# Nanobody replacements at the surface of a phosphotransferase EIIB domain

The nanobody covers a surface of loops, short strands and helical turns on a Eubacteriales phosphotransferase system EIIB component type 2/3 domain-containing protein. Hydrophobic side chains lie there among serines and threonines. All structures and effects described here are computed, and none has been confirmed by experiment.

Target sequence: MARAFKILSACGSGIATSSHVATSIRQGMADRGVNVEVRTCGVNEMSGLIDNVKPTIIVSTTSLESVRNVGDIKVMSGVPLLTGIGKNQFFDEMEGYLKSIS

Starting nanobody: QVKLEESGGGLVQAGGSLRLSCAASGRTFDLDMMGWFRQTPGKERELVAAIDLGYGDPHYADSVKGRFTISRDNAKSTVYLQMNSLKPEDTAVYYCAAFDLERFSIYWGPGTQVTVSS

A model of the two together, with the target as the first chain:
Amino acid sequence: MARAFKILSACGSGIATSSHVATSIRQGMADRGVNVEVRTCGVNEMSGLIDNVKPTIIVSTTSLESVRNVGDIKVMSGVPLLTGIGKNQFFDEMEGYLKSIS
Amino acid sequence: QVKLEESGGGLVQAGGSLRLSCAASGRTFDLDMMGWFRQTPGKERELVAAIDLGYGDPHYADSVKGRFTISRDNAKSTVYLQMNSLKPEDTAVYYCAAFDLERFSIYWGPGTQVTVSS
Repeated sequence: MARAFKILSACGSGIATSSHVATSIRQGMADRGVNVEVRTCGVNEMSGLIDNVKPTIIVSTTSLESVRNVGDIKVMSGVPLLTGIGKNQFFDEMEGYLKSIS
Repeated sequence: QVKLEESGGGLVQAGGSLRLSCAASGRTFDLDMMGWFRQTPGKERELVAAIDLGYGDPHYADSVKGRFTISRDNAKSTVYLQMNSLKPEDTAVYYCAAFDLERFSIYWGPGTQVTVSS
């Protein structure tokens, strides 16, 4: 049974784009044979979810300056998934990183 | 520290045209992309068009390809959306967005209403 990598996706307050980003990640990784679980949250929930979920990657469309426990977790911008510019590079980077640590 | 102001919205008959403008001010040098999103009540904002400010490569949502054109004027820190062959389905609040990828920042304008009557 393949282990799922945990992705935490963050968006700023008042913006309902997080479901689109999460869906894009799930589909893009499925297309590349990488098993992921994607959790979405607002930035104010992030510190608690980092501790509980222990995500492998954080994808963000907002500043994480207020989040103190990001540590060494890989952070990627979700903007290419919103704009459609650079989507393949985003997926190549995510796939490459996840395979390098598996 | 980046402010966006949209203009050009309004009421137009189906088949007509509008040109939206978005002027950016403040620390515009660090921006990587700009674009337009739209939103109807009860739904998420959806991409309409985006443009890379360096290379100028545009991207369009499938629903607007061939009808809308995004362009930029880097000297004025302004992007435009030329909207042709408008349909009632294009009715929405249109938001300008600007993106600083290195700071993980998205700046949004206040939005401008576009209403397309049948």

Numbering runs sequentially along each chain and follows no antibody scheme. The binder's CDR1 and CDR2 loops face target Thr83 to Ile85, its CDR3 runs along target Ser60 to Ser63 and Val75 to Val79, and its framework reaches target Ile15, Ala16, Ser19, Leu82 and Thr83. Every replacement is in the binder, and each mutant is compared with the parent sequence, the best design up to that point.

## The three CDRs and the surface around target Val79 and Ile85

Met33 to Ala with Arg103 to Pro gives a large predicted loss. In the parent, Met33 of CDR1 rests against target Thr83 and Ile85, while Arg103 of CDR3 only grazes target Ser63. The mutant has no reliable placement. Alanine removes hydrophobic bulk and proline restricts the backbone, so either could be responsible.

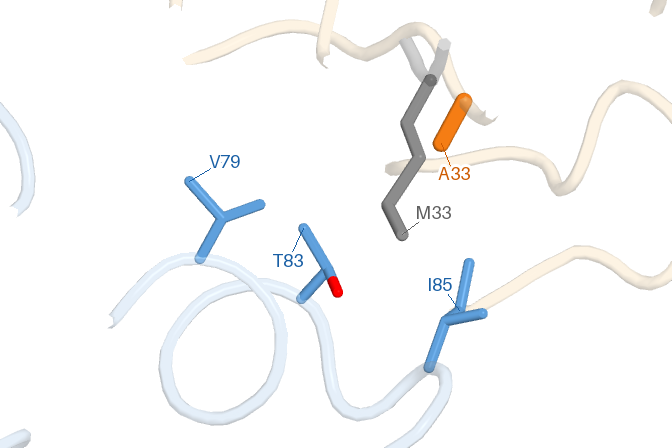
Met33 to Ala near target Val79, Thr83 and Ile85, with the old side chain gray, the new one orange and target residues blue. In every panel, a dashed line is a polar contact in that particular model; the discussion ignores those that don't recur across predictions.

Ile51 to Asp and His59 to Leu, both in CDR2, come out far behind in the prediction. Ile51 hardly reaches target Ile85, whereas His59 lies against target Gly84 and Ile85. With no dependable pose, the cause is uncertain, although a charge at the normally inward-facing position 51 could disturb the fold.

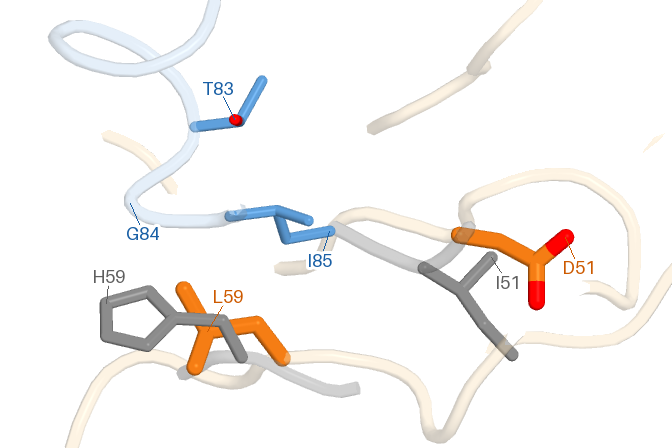
Ile51 to Asp and His59 to Leu near target Thr83, Gly84 and Ile85.

Combining Leu101 to Asp with Ile106 to Phe in CDR3 produces a large predicted loss. Both original side chains contact target Val79, and Ile106 also meets target Thr61. The mutant's position is unresolved. A carboxylate beside valine is plausibly unfavorable, and the phenyl ring may be too bulky.

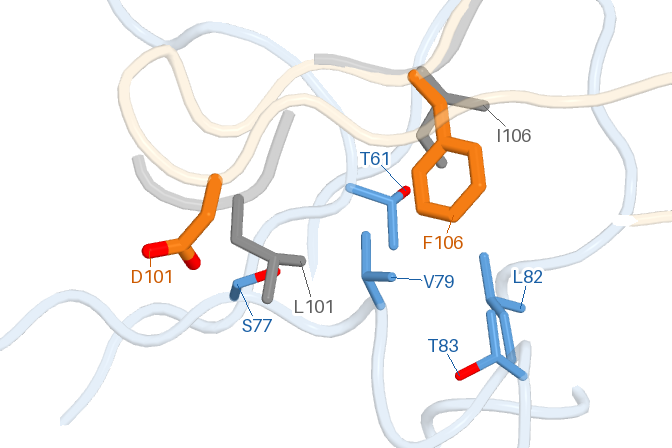
Leu101 to Asp and Ile106 to Phe, laid onto the parent's pose near target Thr61, Val79 and Leu82.

The mutant carrying Asp57 to Arg and His59 to Tyr falls far behind in the prediction. It reverses a CDR2 charge at the fringe of target Ile85 and enlarges the ring beside target Gly84, and no trustworthy pose results. Histidine may fit this loop particularly well, but neither of its replacements is tested alone.

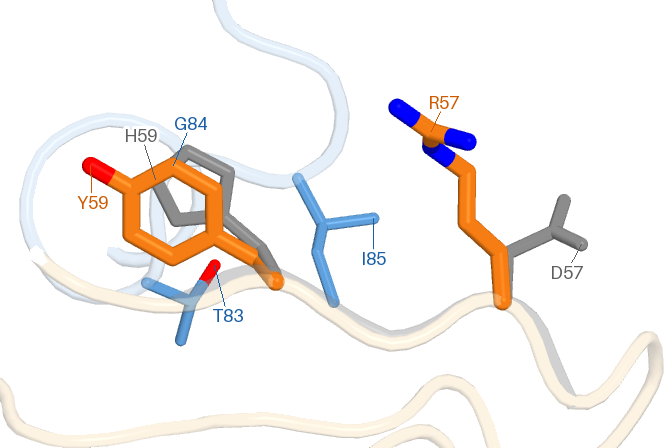
Asp57 to Arg and His59 to Tyr, laid onto the parent's pose near target Gly84 and Ile85.

Leu101 to Met together with Ile106 to Thr yields a predicted gain. Where leucine meets only target Val79, the longer, flexible methionine also reaches target Ser77 and Pro80. Thr106 trades isoleucine's nonpolar contacts for a hydrogen bond to the backbone of target Thr61, and binder Glu44 gains one to the backbone of target Ser19. Any of these may contribute, and both replacements enter the parent sequence.

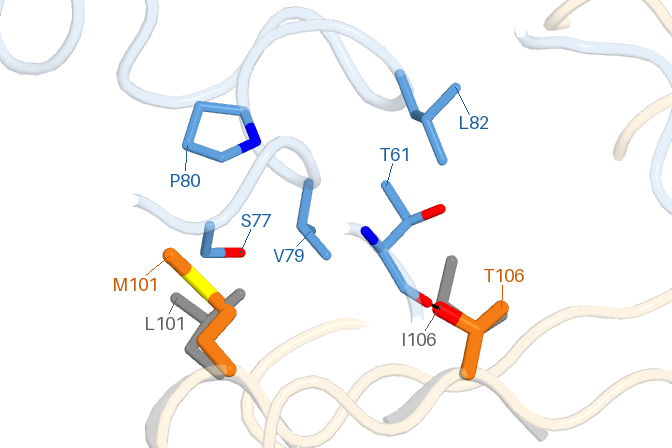
Leu101 to Met and Ile106 to Thr near target Thr61, Ser77, Val79 and Pro80.

A large predicted loss follows Ile51 to Pro with Asp57 to Thr. Both original residues make only marginal contact with target Ile85, so lost contacts hardly explain why the mutant has no reliable pose. Like the earlier aspartate, proline at 51 may disrupt the support for CDR2.

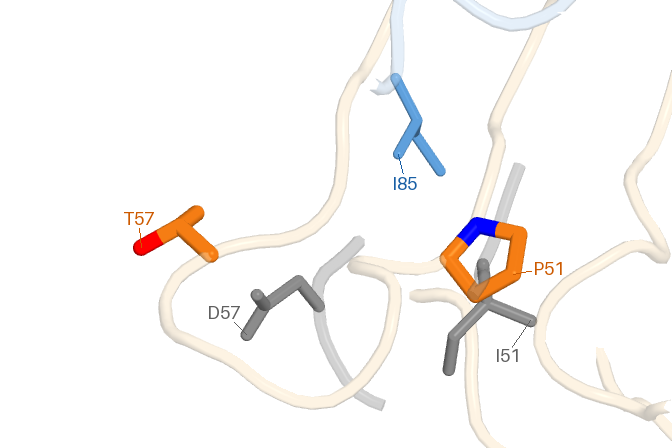
Ile51 to Pro and Asp57 to Thr, laid onto the parent's pose near target Ile85.

## CDR3 and its neighbors along target Ser60 to Thr83

Met33 to Lys and Phe104 to Ala put the mutant far behind in the prediction. Lys33 retains the contacts with target Thr83 and Ile85 but brings a charge to them. In this parent, Phe104 covers target Val75 and Ser77 and forms backbone hydrogen bonds with target Thr62 and Ser63. Alanine keeps the Thr62 bond and otherwise meets only target Ser60, suggesting that it leaves the site underfilled.

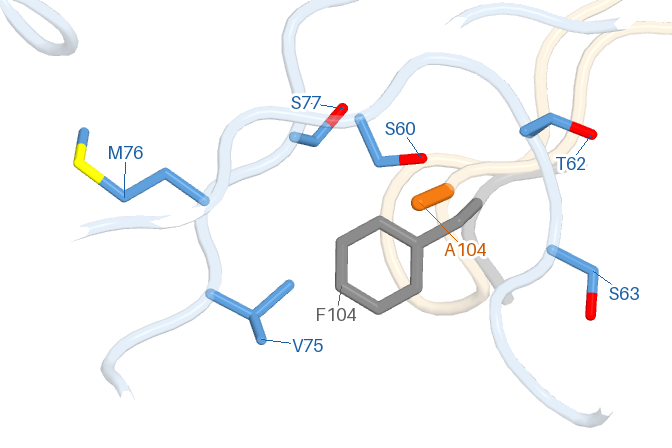
Phe104 to Ala among target Ser60, Thr62, Ser63, Val75 and Ser77.

With Phe104 to Leu and Ser105 to Tyr, the mutant comes out ahead in the prediction. Leu104 keeps the backbone bond to target Ser63 and the contact with target Ser77, gives up target Thr62 and Val75, and reaches target Leu64. Tyr105 lies against target Ser63, whereas serine merely brushes target Thr61. Better coverage of this loop may explain the gain, and both replacements are carried forward.

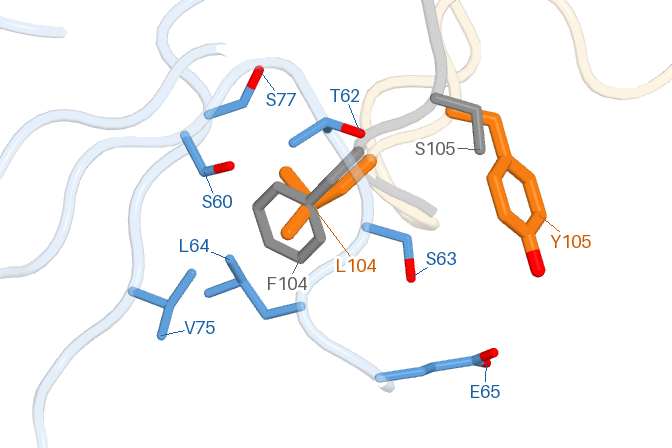
Phe104 to Leu and Ser105 to Tyr near target Ser63, Leu64, Glu65 and Ser77.

Phe99 to Leu, paired with the reversion Leu104 to Phe, brings a large predicted loss. The mutant cannot be placed with confidence. Because earlier parents accommodate Phe104, suspicion falls mainly on the removal of the Phe99 ring from target Val79 and Thr83, although the pair does not isolate it.

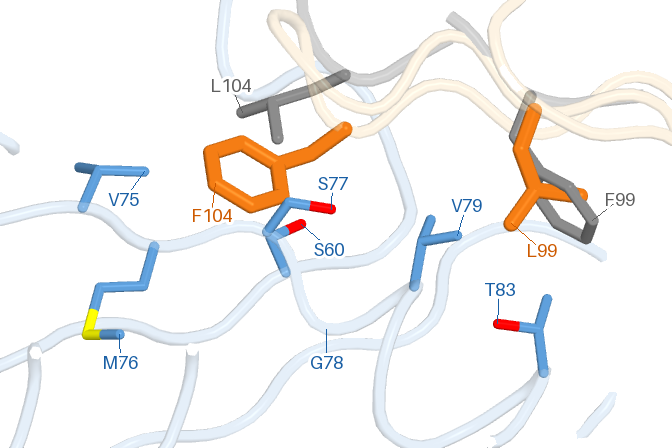
Phe99 to Leu and Leu104 to Phe, laid onto the parent's pose near target Val75, Ser77, Val79 and Thr83.

Phe99 to Tyr with Tyr105 to Asp comes out behind in the prediction. Tyr99 preserves the contacts with target Val79 and Thr83, while Asp105 largely withdraws from target Ser63. The added hydroxyl may suit its nonpolar surroundings poorly, or the aspartate may be repelled by nearby target Glu65.

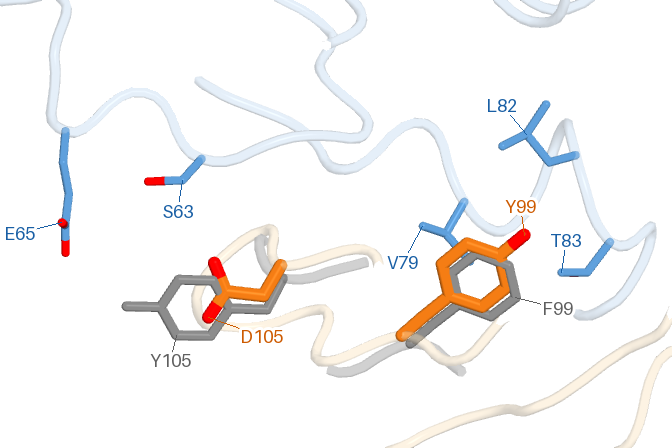
Phe99 to Tyr and Tyr105 to Asp near target Ser63, Glu65, Val79 and Thr83.

For Ala50 to Pro and Thr106 to Ser, the predicted loss is large. The contacts do not explain it: Pro50 adds target Ile85 to alanine's contact with target Thr83, Ser106 keeps the bond to the target Thr61 backbone, and binder Phe99 gains target Leu82. Proline may strain the strand leading into CDR2.

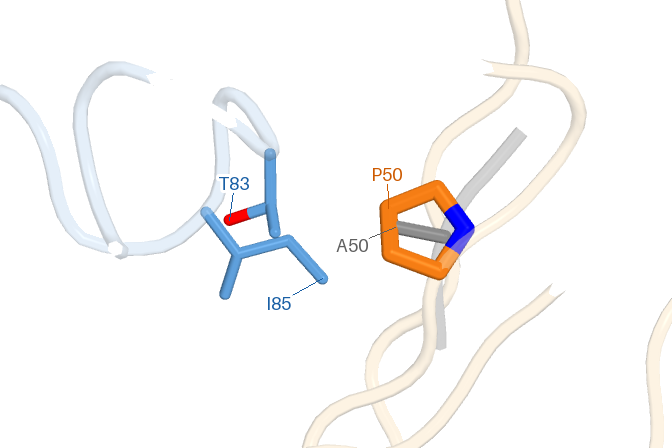
Ala50 to Pro beside target Thr83 and Ile85.

Leu104 to Val plus Thr106 to Val ends far behind in the prediction. Val104 loses target Leu64 but keeps target Ser77 and Ser63, adding contacts with target Ser60 and Thr61 and a backbone bond to target Thr62. Val106 touches target Thr61 and bonds to it backbone to backbone, but lacks threonine's hydroxyl. The shorter reach at 104 or the missing hydroxyl could outweigh the new contacts.

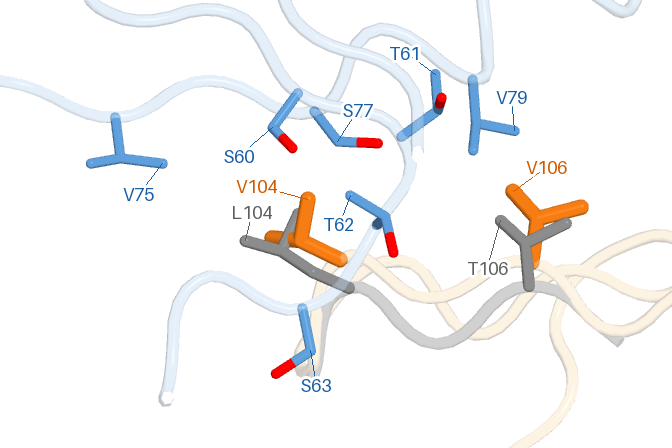
Leu104 to Val and Thr106 to Val near target Ser60 to Ser63 and Ser77.

Replacing Phe99 with Ser and Thr106 with Gln causes a large predicted loss. Serine is probably too small to cover target Val79 and Thr83, and glutamine may be too long to reproduce threonine's bond to target Thr61. No reliable pose is available to distinguish these explanations.

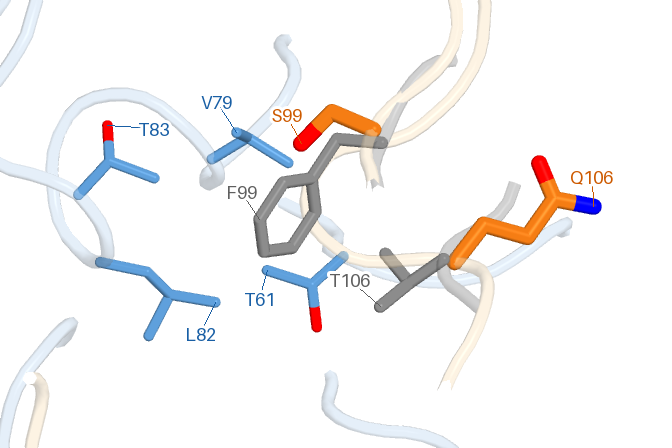
Phe99 to Ser and Thr106 to Gln, laid onto the parent's pose near target Thr61, Val79 and Thr83.

## CDR2 at target Ile85 and CDR3 at target Ser63 and Ser77

Asp52 to Ser with Tyr105 to Met leaves the prediction essentially unchanged, and the parent sequence stays. Ser52, like aspartate, only skims target Ile85, and Met105 retains little of tyrosine's contact with target Ser63. Unless the effects cancel, neither the charge at 52 nor the ring at 105 appears essential.

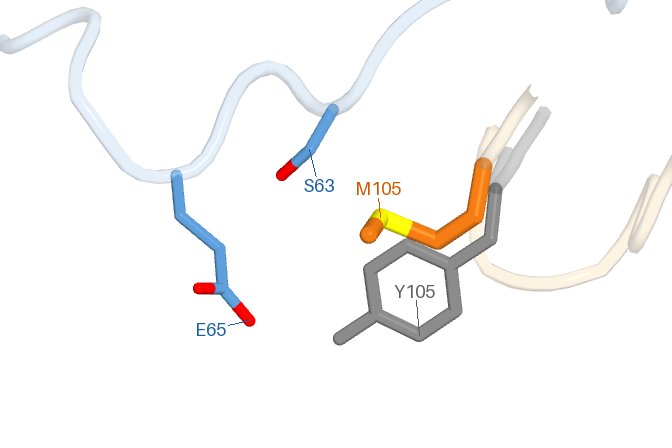
Tyr105 to Met near target Ser63 and Glu65.

Asp52 to Arg and Pro58 to Arg together give a predicted gain. Arg52 turns a marginal approach into steady contact with target Ile85, plausibly through the aliphatic part of its long side chain. Arg58 just reaches the same residue, whereas proline has no consistent target contact. Their individual shares are unknown, and both join the parent sequence.

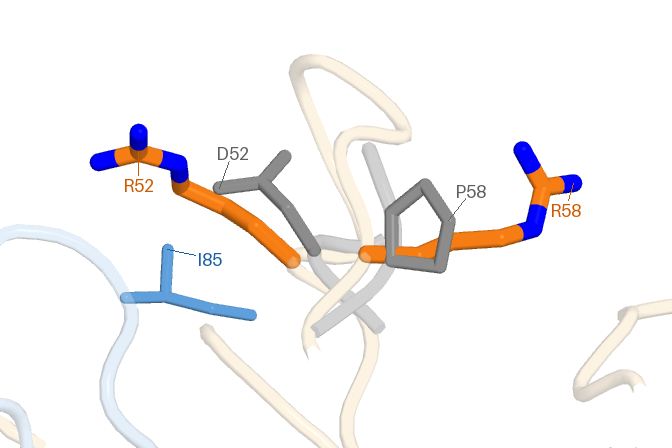
Asp52 to Arg and Pro58 to Arg near target Ile85.

Arg58 to Met with Met101 to Asn falls behind in the prediction. Position 58 remains at the fringe of target Ile85. Asn101 keeps target Val79 but loses target Ser77 and Pro80, while binder Glu44 picks up target Thr17. The shorter, more polar side chain at 101 is the likelier cause.

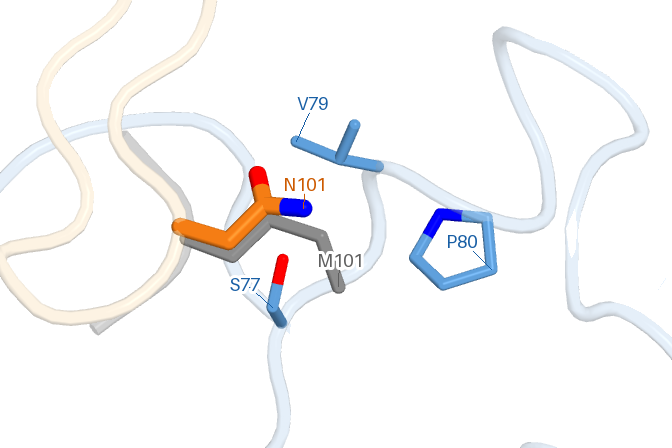
Met101 to Asn near target Ser77, Val79 and Pro80.

The pair Met101 to Glu and Leu104 to Ile shows a large predicted loss. Its placement is uncertain. Glutamate would bring a charge to target Val79 and Pro80, and isoleucine, which branches next to the backbone as valine does, may fit less well than leucine between target Leu64 and Ser77.

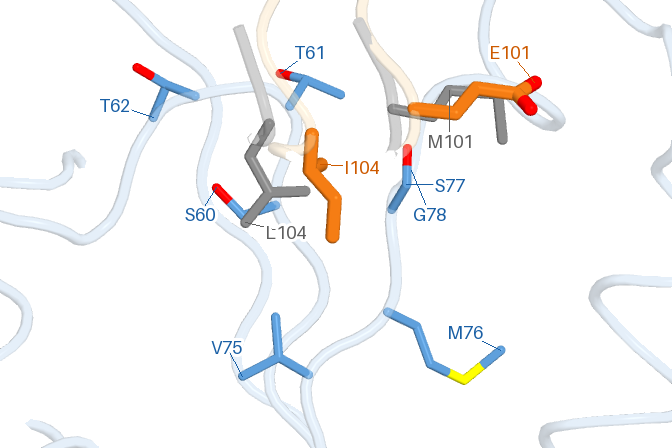
Met101 to Glu and Leu104 to Ile, laid onto the parent's pose near target Ser60 to Thr62 and Val75 to Gly78.

Met101 to Arg and Arg103 to Leu come out behind in the prediction. Arg101 makes no lasting target contact. Leu103, replacing an arginine that scarcely meets target Ser63, contacts target Val79 and hydrogen-bonds through its backbone to target Ser77. Binder Arg52 also loses target Ile85, suggesting a shifted arrangement that does not make up for the methionine.

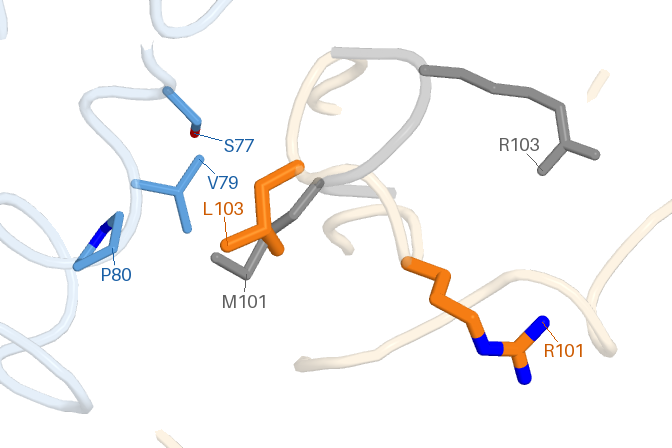
Met101 to Arg and Arg103 to Leu near target Ser77, Val79 and Pro80, with the parent laid onto the mutant's pose.

## The complete interface

The best design carries Arg52, Arg58, Met101, Leu104, Tyr105 and Thr106. It comes out far ahead of the starting nanobody in the prediction and has a confidently modelled interface, in which Tyr105 also hydrogen-bonds to target Glu65.

Final nanobody: QVKLEESGGGLVQAGGSLRLSCAASGRTFDLDMMGWFRQTPGKERELVAAIRLGYGDRHYADSVKGRFTISRDNAKSTVYLQMNSLKPEDTAVYYCAAFDMERLYTYWGPGTQVTVSS

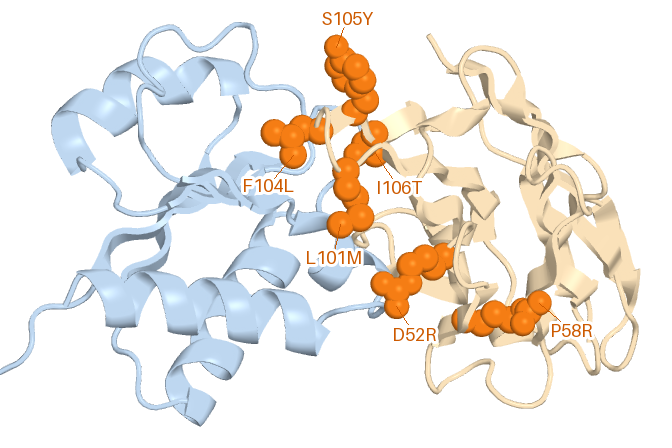
The final complex, with the target pale blue, the binder pale orange and side chains that differ from the start shown as orange spheres.

Although paired replacements leave individual preferences tentative, the predictions favor nonpolar coverage of target Val79, Pro80 and Thr83, with phenylalanine at binder position 99 and a long, flexible methionine at 101. Along target Thr61 to Leu64, they favor leucine at 104, with its backbone bond to target Ser63, and a small hydrogen-bonding threonine at 106. Position 105 accepts tyrosine and apparently methionine.

Around target Thr83 to Ile85, the favored binder keeps Met33, Ala50 and His59, supported by Ile51, and adds a long arginine at 52 alongside another at 58. Its framework residues Phe37, Glu44, Leu47 and Trp108 contact the target but remain untested.

The predictions disfavor mutants with charged or short polar residues at 101, non-aromatic residues at 99, alanine or β-branched residues at 104, and proline at 50, 51 or 103. Additional contacts alone do not ensure a predicted gain on this surface.